The target was a DUF7344 domain-containing protein from Halobacteria, and the sequence used may represent a single domain of it.

Target sequence: MVGTHELETVLDVCNHKHRRIVLATLADQEQPISINDLTNAIIKYNHHTPPTEAADETVTEVQISLHHLHLPKLAEAGFIRYDLERQVVESTPQLDREESDLSTILAMDSDLPTS

The binding site spanned several helices, neighbouring loops and the C-terminal tail, mixing acidic side chains with nonpolar patches. The binder was an antibody Fv of 239 residues.

Starting design: VH: EVQLVESGGGLVQPGGSLRLSCAASGFRSFKSPMNWVRQAPGKGLEWVGEIARPLLRPTTHYAESVKGRFTISRDDSKNSLYLQMNSLKTEDTAVYYCARGLGKYIYSYNQKYPSDPWGQGTTVTVSS VL: DIVMTQTPLSLSVTPGQPASISCKSSQSLVDDFGKTLLNWVLQKPGQSPQRLIYEASNRYSGVPDRFSGSGSGTDFTLKISRVEAEDVGVYYCMQGYSPTTFGQGTKLEIK

Predicted complex (target, then binder):
């Protein structure tokens, strides 16, 4: 049946906390999410800091890593579509199809967002 | 576009049970939290509870007045939301509405906010 | 639970005149992301509730610009710059935390 993503691909995208936060955030969204919103989620759930209190340097570092490392990796694996002009991200149907494996792995990380 | 239609209301005796349904069309899944809100005759709006998408940690929250008696569930294959009401009391008499997106969203400020209509309501009467 | 208190509970307005409704919360509605979780809802006679304002000051699509919301923290106001006959109904403020709570409602009538 489906082999759109092998287990190795799911494990690879999940091996970084920022990507786990992005995936968890996108799974609960019907519409595109801005890079700013994803940055705020990482600051809240990885840095344990209210985004309104975050240092500008931290915000910039997270945004750079999202833009140049994490979002391209998630897009290459087929889990997201990343619109550079609009600075928004949305999930793909493939993310929904991998929900069982993804939810199992993400549930091991107690720091991830809940809706 | 987005439509919510409640059904399943009726007359029931105290201590009885009733299951309400909310059928949704115009969107694919319940990624946003879904809510039940009620309005007793001549009274204001009272939130009953919510259910959020259960990817990581399924969450339901209930008003204190209904905890332990009411259960919210959903069936994504039918695009439907349910309210199971047990141990009904006369004070549960109300029109019951379902609504998308009443409360806190982790990242809702980045979404367009169409004027999603509330459902038209279904009436529950609890009396002996 | 966060208590939401509306004043006045009833308001009678001459057509074309302004109206103002106050809503106070028992604690701040500003979240960690800087969002204010305060909404306004209108229920016209015989109808289901309809959305007016989200995040204290933003109108939903289709809401006339004579409606405006303001406030932050714990004190909020809904204003109607010129009341029209179609504006009659009951106005509720609603806070967006869980458990979600509503104000008691303010009934707007035309004199």
């Amino acid at each position: 049946m489906v082999g759109t993503h092998e287990l190795e691909t799911v494990l690879d995208v999940c091996n970084h906390k920022h990507r786990r936060i992005v995936l968890a955030t996108l799974a609960d969204q019907e519409q595109p999410i801005s890079i700013n919103d994803l940055t705020n989620a990482i600051i809240k759930y990885n840095h344990h800091t209210p985004p309104t209190e975050a240092a500008d340097e931290t915000v910039t570092e997270v945004q750079i890593s999202l833009h140049h490392l994490h979002l391209p990796k998630l897009a290459e694996a087929g889990f997201i579509r990343y619109d550079l002009e609009r600075q928004v991200v949305e999930s793909t149907p493939q993310l929904d199809r991998e929900e069982s494996d993804l939810s199992t792995i993400l549930a091991m990380d107690s720091d991830l967002p809940t809706s | 576009e987005v439509q919510l239609v409640e059904s399943g209301g009726g007359l029931v005796q105290p201590g009885g049970s009733l299951r309400l349904s909310c059928a949704a069309s115009g969107f694919r899944s319940f990624k946003s939290p879904m809510n039940w809100v009620r309005q007793a005759p001549g009274k204001g709006l009272e939130w009953v509870g919510e259910i959020a998408r259960p990817l990581l940690r399924p969450t339901t929250h209930y008003a204190e007045s209904v905890k332990g008696r009411f259960t919210i569930s959903r069936d994504d294959s039918k695009n439907s939301l349910y309210l199971q009401m047990n141990s009904l009391k006369t004070e549960d008499t109300a029109v019951y509405y379902c609504a998308r997106g009443l409360g806190k969203y982790i990242y809702s400020y980045n979404q367009k906010y169409p004027s999603d209509p509330w459902g038209q309501g279904t009436t529950v009467t609890v009396s002996s | 639970d966060i208590v939401m208190t509306q004043t006045p509970l009833s308001l009678s307005v001459t057509p074309g005149q302004p109206a103002s409704i106050s809503c106070k919360s028992s604690q701040s509605l500003v979240d960690d992301f800087g969002k204010t979780l305060l909404n306004w809802v209108l229920q016209k006679p015989g109808q289901s509730p309809q959305r007016l304002i989200y995040e204290a000051s933003n109108r939903y699509s289709g809401v006339p610009d004579r409606f405006s919301g303001s406030g932050s923290g714990t004190d909020f106001t809904l204003k109607i710059s010129r009341v029209e006959a179609e504006d009659v109904g009951v106005y509720y403020c609603m806070q967006g935390y869980s458990p979600t709570t509503f104000g008691q409602g303010t009934k707007l009538e035309i004199k």

Numbering is sequential along each chain shown, rather than following an antibody scheme. Binder residues are marked VH or VL, and all other numbered residues belong to the target. Every structure and outcome described here was computed, with designs judged at their predicted interfaces, and none was measured.

## Variant 1: VL position 33

The mutation VL p.Phe33Arg put a positive charge in place of a CDR-L1 ring that lay against target Asn40, Lys44 and Pro51. In predicted binding, the advantage went to the running best, which was still the starting design. The variant could not be placed reliably on the target, so its contacts were unknown. Arginine probably lost the ring's packing and may have been repelled by Lys44.

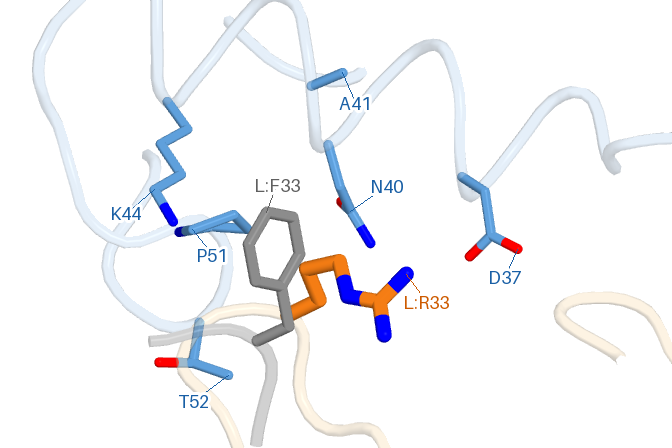
VL p.Phe33Arg, with the old side chain in gray, the new one in orange and target residues, including Asn40, Lys44 and Pro51, in blue. The close-ups each come from a single predicted structure, whose polar contacts are dashed; the text follows the consensus of the predictions, so the two can differ.

## Variant 2: VH positions 59 and 109

VH p.Thr59Pro/p.Tyr109Asn changed a CDR-H2 threonine with no consistent target contact and a CDR-H3 tyrosine that grazed Asp37 and Asn40. With these mutations introduced, predicted affinity fell, and neither was kept. No dependable binding geometry emerged. The sparse original contacts did not explain the loss, although proline might have distorted its loop.

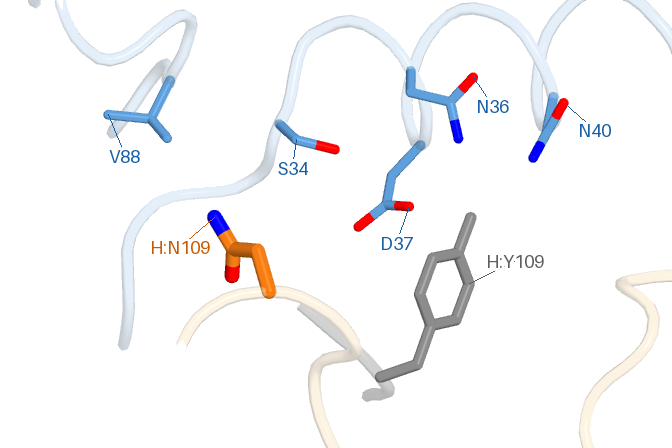
VH p.Tyr109Asn overlaid on the earlier pose, near target Asn36, Asp37 and Asn40.

## Variant 3: VH positions 28 and 106

VH p.Arg28Tyr/p.Ile106Val replaced a CDR-H1 arginine that formed a salt bridge with target Asp96 and shortened a CDR-H3 isoleucine that touched Ser115. The computed consequence was weakened binding, so the running best stood. The modelled complex was too uncertain to interpret. Loss of the charge pair was a plausible cause, but the two mutations were not tested separately.

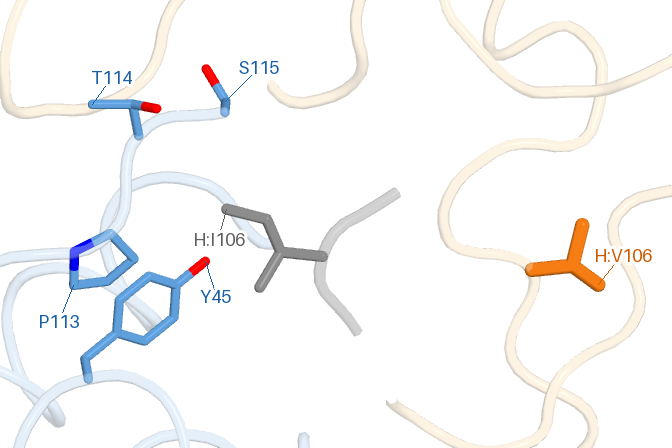
VH p.Ile106Val overlaid on the earlier pose, near target Tyr45, Pro113 and Ser115.

## Variant 4: VL position 34

VL p.Gly34Ser added a small polar side chain to a CDR-L1 residue that only brushed target Thr52. With this mutation, predicted binding held roughly steady, and the running best was retained. The variant's placement was uncertain, so the result suggested, without establishing, that this peripheral position could tolerate serine.

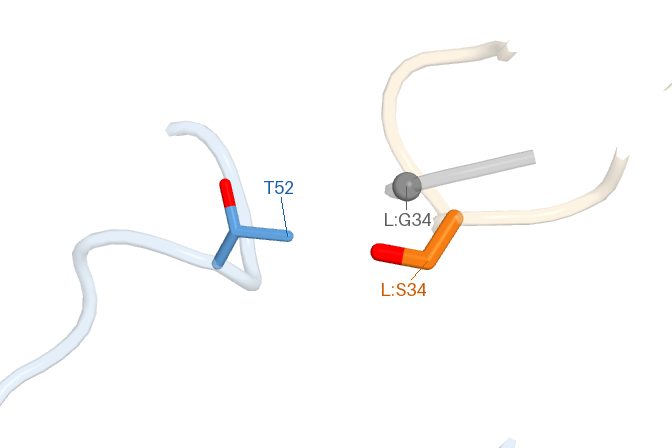
VL p.Gly34Ser beside target Thr52.

## Variant 5: VH positions 53 and 56

VH p.Arg53Leu/p.Leu56Ile altered two CDR-H2 residues. The arginine had paired with target Glu99, while the leucine rested against Ala24, Leu106 and Leu112. Under these mutations, the interface was predicted to become weaker, and both were dropped. There was no trustworthy pose to inspect. Either the missing charge or isoleucine's branching close to the backbone could have spoiled the fit.

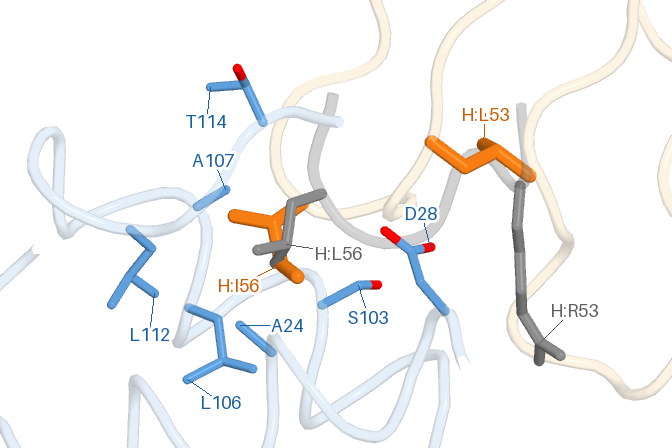
VH p.Arg53Leu/p.Leu56Ile among target Ala24, Asp28, Leu106 and Leu112.

## Variant 6: VH position 55 and VL position 32

VH p.Leu55His was combined with VL p.Asp32Ile. The CDR-H2 leucine had contacted target Ala27, Glu99 and Ser103, and the CDR-L1 aspartate had formed a salt bridge with Lys44 and touched Pro50. The comparison of computed binding favored the running best. The new contacts could not be assigned, but a more polar side chain at a packing position and a lost charge pair were both possible liabilities.

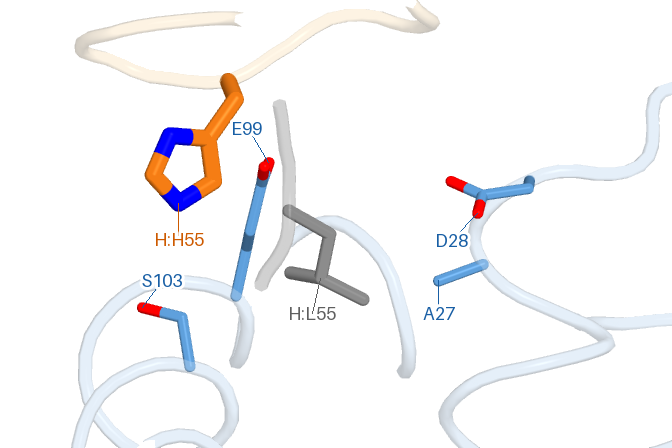
VH p.Leu55His overlaid on the earlier pose, near target Ala27, Glu99 and Ser103.

## Variant 7: VH position 31

VH p.Lys31Tyr exchanged a CDR-H1 lysine lying against target Glu30 for an aromatic residue. With tyrosine introduced, expected affinity fell, and the lysine stayed. The prediction gave no clear binding arrangement. A neutral, rigid ring probably suited this acidic neighbourhood less well than a flexible, positively charged chain.

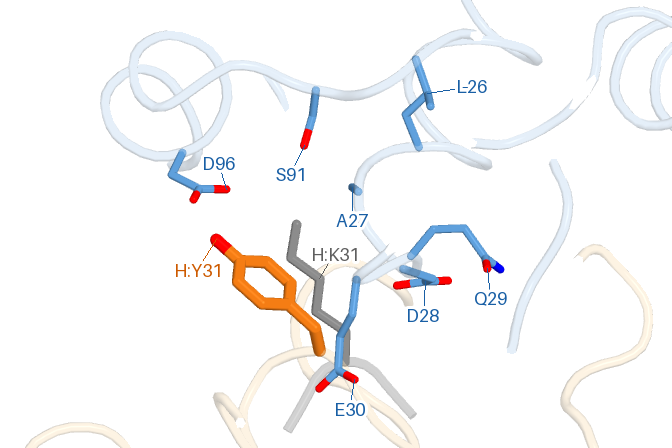
VH p.Lys31Tyr overlaid on the earlier pose, near target Ala27, Glu30 and Asp96.

## Variant 8: VH positions 55 and 105

VH p.Leu55Ile/p.Tyr105Ile changed the leucine beside target Ala27, Glu99 and Ser103, along with a CDR-H3 tyrosine that had no stable contact. The predicted consequence was strengthened binding, and the variant became the running best.

VH Ile55 kept the leucine's partners, added Ala24, Leu102 and Leu106, and made backbone hydrogen bonds to Asp28 and Ser103. VH Ile105 still lacked a steady partner. Elsewhere, VH Lys31 bonded to the backbone of Ala27, and VL Lys35 paired with Asp37. Fuller nonpolar packing against the helices may have helped, although neither mutation could be credited alone.

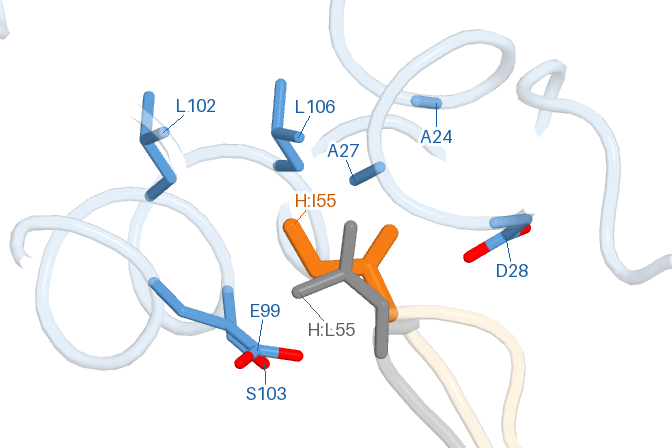
VH p.Leu55Ile among target Ala24, Ala27, Leu102 and Leu106.

## Variant 9: VH position 54

VH p.Pro54Phe replaced a CDR-H2 proline that touched Thr114 and Ser115 in the target's tail. With this mutation, modelled binding improved, and it was carried forward.

The phenylalanine retained both contacts and also reached Tyr45 and Pro113. New salt bridges joined VH Arg28 to Glu30 and VH Lys31 to Glu99, while VH Ile55 lost its packing with Ala27, Glu99 and Leu102. The gain probably reflected the larger ring, a loop freed from proline's constraint, or both.

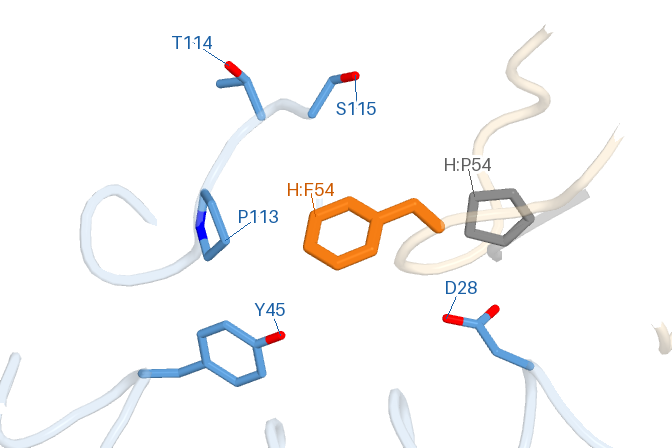
VH p.Pro54Phe beside target Tyr45, Pro113, Thr114 and Ser115.

## Variant 10: VH position 111

VH p.Gln111Gly removed a CDR-H3 side chain that made no persistent target contact. Under this mutation, the computed interface became weaker, so glutamine was retained. Glycine made no steady contact either, but the salt bridge from VH Lys31 to Glu99, the packing of VH Phe54 against Tyr45 and a backbone hydrogen bond between VL Asp32 and Thr52 disappeared. VH Ile106 gained a contact with Gln31. The effect was presumably indirect, perhaps through greater loop flexibility.

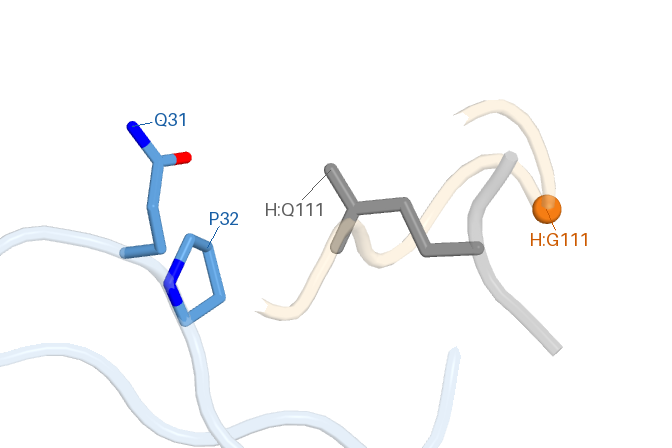
VH p.Gln111Gly near target Gln31 and Pro32.

## Variant 11: VH positions 28 and 107, VL positions 32 and 33

VH p.Arg28Tyr/p.Tyr107Leu accompanied VL p.Asp32Ser/p.Phe33Leu. VH Arg28 had formed salt bridges with Glu30 and Asp96, whereas VH Tyr107 only skimmed Gln31, Pro32 and Asp37. VL Asp32 had paired with Lys44, and VL Phe33 had covered Asn40, Lys44 and Pro51. In predicted binding, the running best held a large advantage. No credible pose was obtained. Removing salt bridges from two separate regions probably contributed, but the individual costs remained unknown.

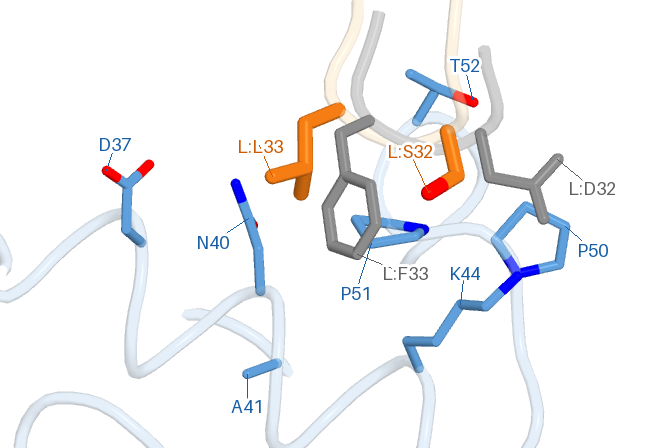
VL p.Asp32Ser/p.Phe33Leu overlaid on the earlier pose, near target Asn40, Lys44 and Pro51.

## Variant 12: VH positions 55 and 56

VH p.Ile55Trp/p.Leu56Arg enlarged two adjacent aliphatic residues. By this stage, the isoleucine lay against target Leu112 and Pro113, and the leucine against Ala27, Leu102, Ser103 and Leu106. With the pair introduced, predicted affinity fell sharply, and the variant was discarded. Its position on the target was unresolved. Tryptophan may have been too bulky, and arginine's charge would be costly to bury among nonpolar residues.

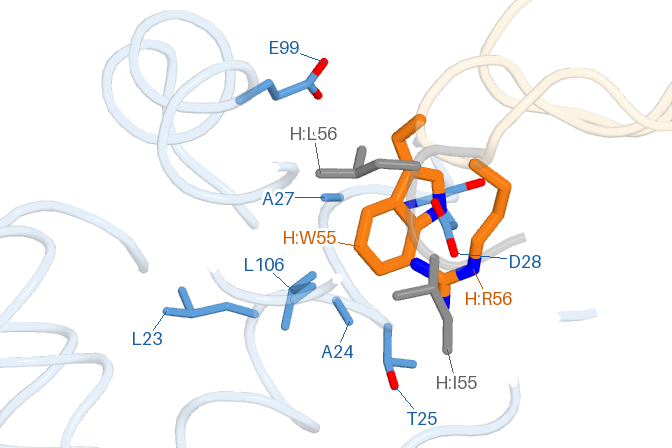
VH p.Ile55Trp/p.Leu56Arg overlaid on the earlier pose, near target Ala24, Ala27 and Leu106.

## Variant 13: VH positions 31, 53, 103 and 110

VH p.Lys31Arg/p.Arg53Ser/p.Gly103Pro/p.Asn110Tyr changed all three VH loops. The lysine had paired with target Asp96 and Glu99, and the arginine with Asp28 and Glu99, while the glycine and asparagine lacked regular contacts. The computed consequence was stronger binding, and all four mutations entered the running best.

The binder shifted on the target. VH Arg31 kept a salt bridge to Asp96 and hydrogen-bonded to Ser91 and the backbones of Leu26, Ala27 and Gln29, a network suited to arginine's multiple donors. VH Ser53 bonded to Asp28, and VH Pro103 rested on Gln29. VH Tyr110 lay against Pro32 and Val88 and hydrogen-bonded to Arg86 and Gln31. Meanwhile, VH Phe54 left Tyr45, Pro113 and Thr114 and met Ala27. The new bonds and packing plausibly explained the gain, which belonged to the set as a whole.

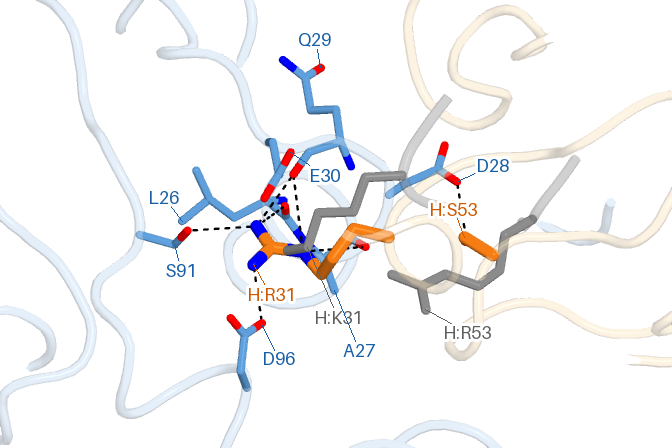
VH p.Lys31Arg/p.Arg53Ser among target Ala27, Asp28, Ser91 and Asp96.

## Variant 14: VH positions 52 and 105

VH p.Ala52Ile/p.Ile105Thr enlarged a CDR-H2 alanine in marginal contact with Ser115 and made a CDR-H3 residue smaller and more polar. In the shifted pose, VH Ile105 had nestled among Ala24, Thr25, Asp28, Tyr45 and Pro113. With these mutations, modelled binding weakened greatly, and neither was adopted. The complex could not be predicted with confidence. Threonine may have filled that pocket poorly, or the new isoleucine may have crowded CDR-H2.

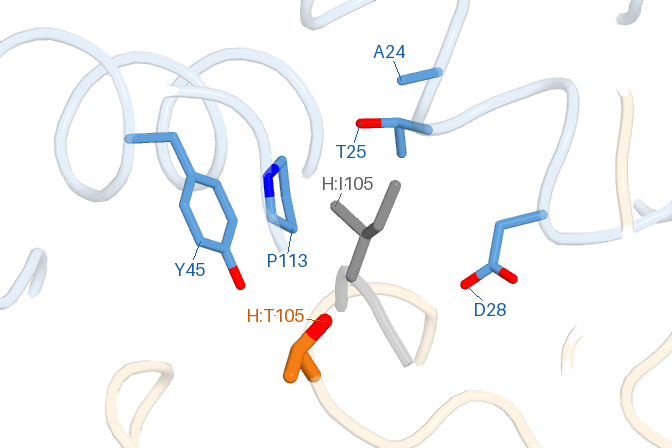
VH p.Ile105Thr overlaid on the earlier pose, near target Ala24, Tyr45 and Pro113.

## Variant 15: VH position 28

VH p.Arg28Thr replaced the arginine that packed against, and formed salt bridges with, target Glu30 and Asp96. Under this mutation, the interface was predicted to become much weaker, and arginine was kept. Threonine scarcely reached Glu30. VH Phe30 also lost contact with Asp96, and VH Arg31 lost its backbone-to-backbone bond with Gln29. This single mutation suggested that the acidic pair needed a long, positively charged partner, consistent with the losses in variants 3 and 11.

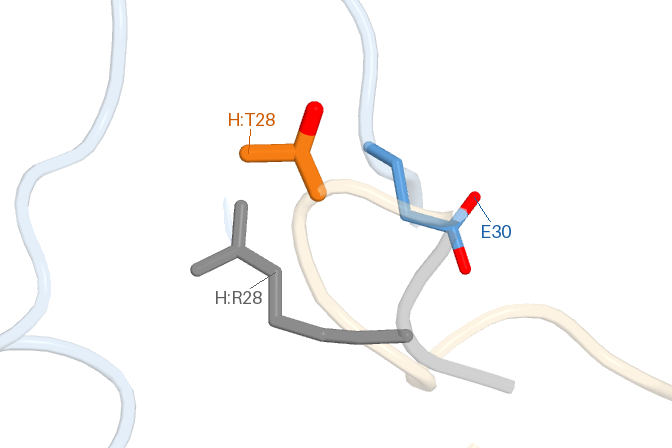
VH p.Arg28Thr beside target Glu30, with the earlier binder overlaid on the new pose.

## Variant 16: VH positions 53, 108 and 109, VL position 33

VH p.Ser53Arg/p.Ser108Lys/p.Tyr109His was combined with VL p.Phe33Val. The serines had hydrogen-bonded to target Asp28 and Asp37, respectively, and the tyrosine had grazed Gln31. The phenylalanine had covered Asn40, Ala41, Lys44 and Pro51. Predicted binding favored the running best by a wide margin.

The pose shifted, and VH Arg53 regained salt bridges with Asp28 and Glu99. VH His109 and the backbone of VH Lys108 bonded to Asp37, but VL Val33 reached only Asn40 and Pro51. VH Arg28 and VH Phe30 no longer packed against Asp96. Lost packing may have outweighed the added charge pairs, although no one mutation could be blamed.

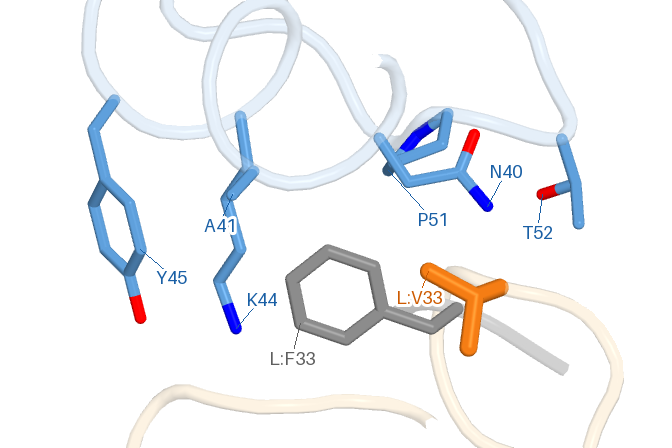
VL p.Phe33Val beside target Asn40, Ala41, Lys44 and Pro51.

## The resulting design

Variant 13 was the overall best, with a confidently modelled interface and far better predicted binding than the starting design. It carried VH p.Lys31Arg/p.Arg53Ser/p.Pro54Phe/p.Leu55Ile/p.Gly103Pro/p.Tyr105Ile/p.Asn110Tyr and an unchanged VL.

Final sequence: VH: EVQLVESGGGLVQPGGSLRLSCAASGFRSFRSPMNWVRQAPGKGLEWVGEIASFILRPTTHYAESVKGRFTISRDDSKNSLYLQMNSLKTEDTAVYYCARGLPKIIYSYYQKYPSDPWGQGTTVTVSS VL: DIVMTQTPLSLSVTPGQPASISCKSSQSLVDDFGKTLLNWVLQKPGQSPQRLIYEASNRYSGVPDRFSGSGSGTDFTLKISRVEAEDVGVYYCMQGYSPTTFGQGTKLEIK

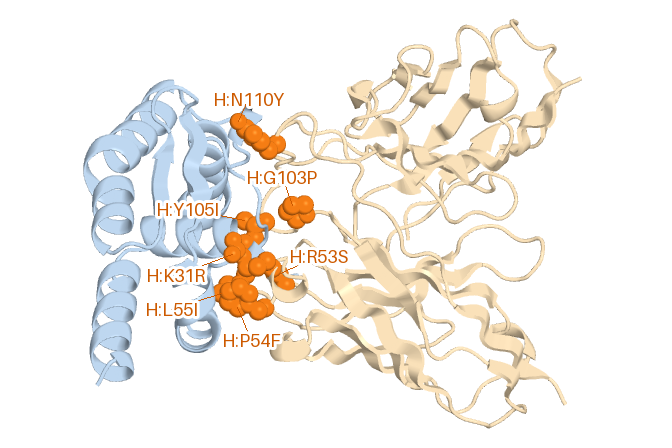
The final complex, with the target in pale blue, the binder in pale orange and side chains that differ from the start as orange spheres.

Against this target, the predictions favored arginines at VH 28 and VH 31, facing the acidic patch of Glu30 and Asp96 and the nearby backbone. They favored a nonpolar cluster beside it, with VH Phe54 and VH Ile55 against the helices, VH Leu56 on the tail, and VH Ile105 between Ala24, Tyr45 and Pro113. A small hydrogen-bonding residue at VH 53, proline at VH 103 and tyrosine at VH 110 were supported only in combination with VH Arg31. Around target Lys44, the preferred partners remained an acid at VL 32 and an aromatic ring at VL 33.

Single mutations argued against threonine at VH 28, tyrosine at VH 31, arginine at VL 33 and glycine at VH 111, even though that last position had no steady target contact. Combined mutations cautioned, less specifically, against very bulky or charged residues at VH 55 and VH 56, a small polar residue at VH 105, and gaining salt bridges at the expense of established packing.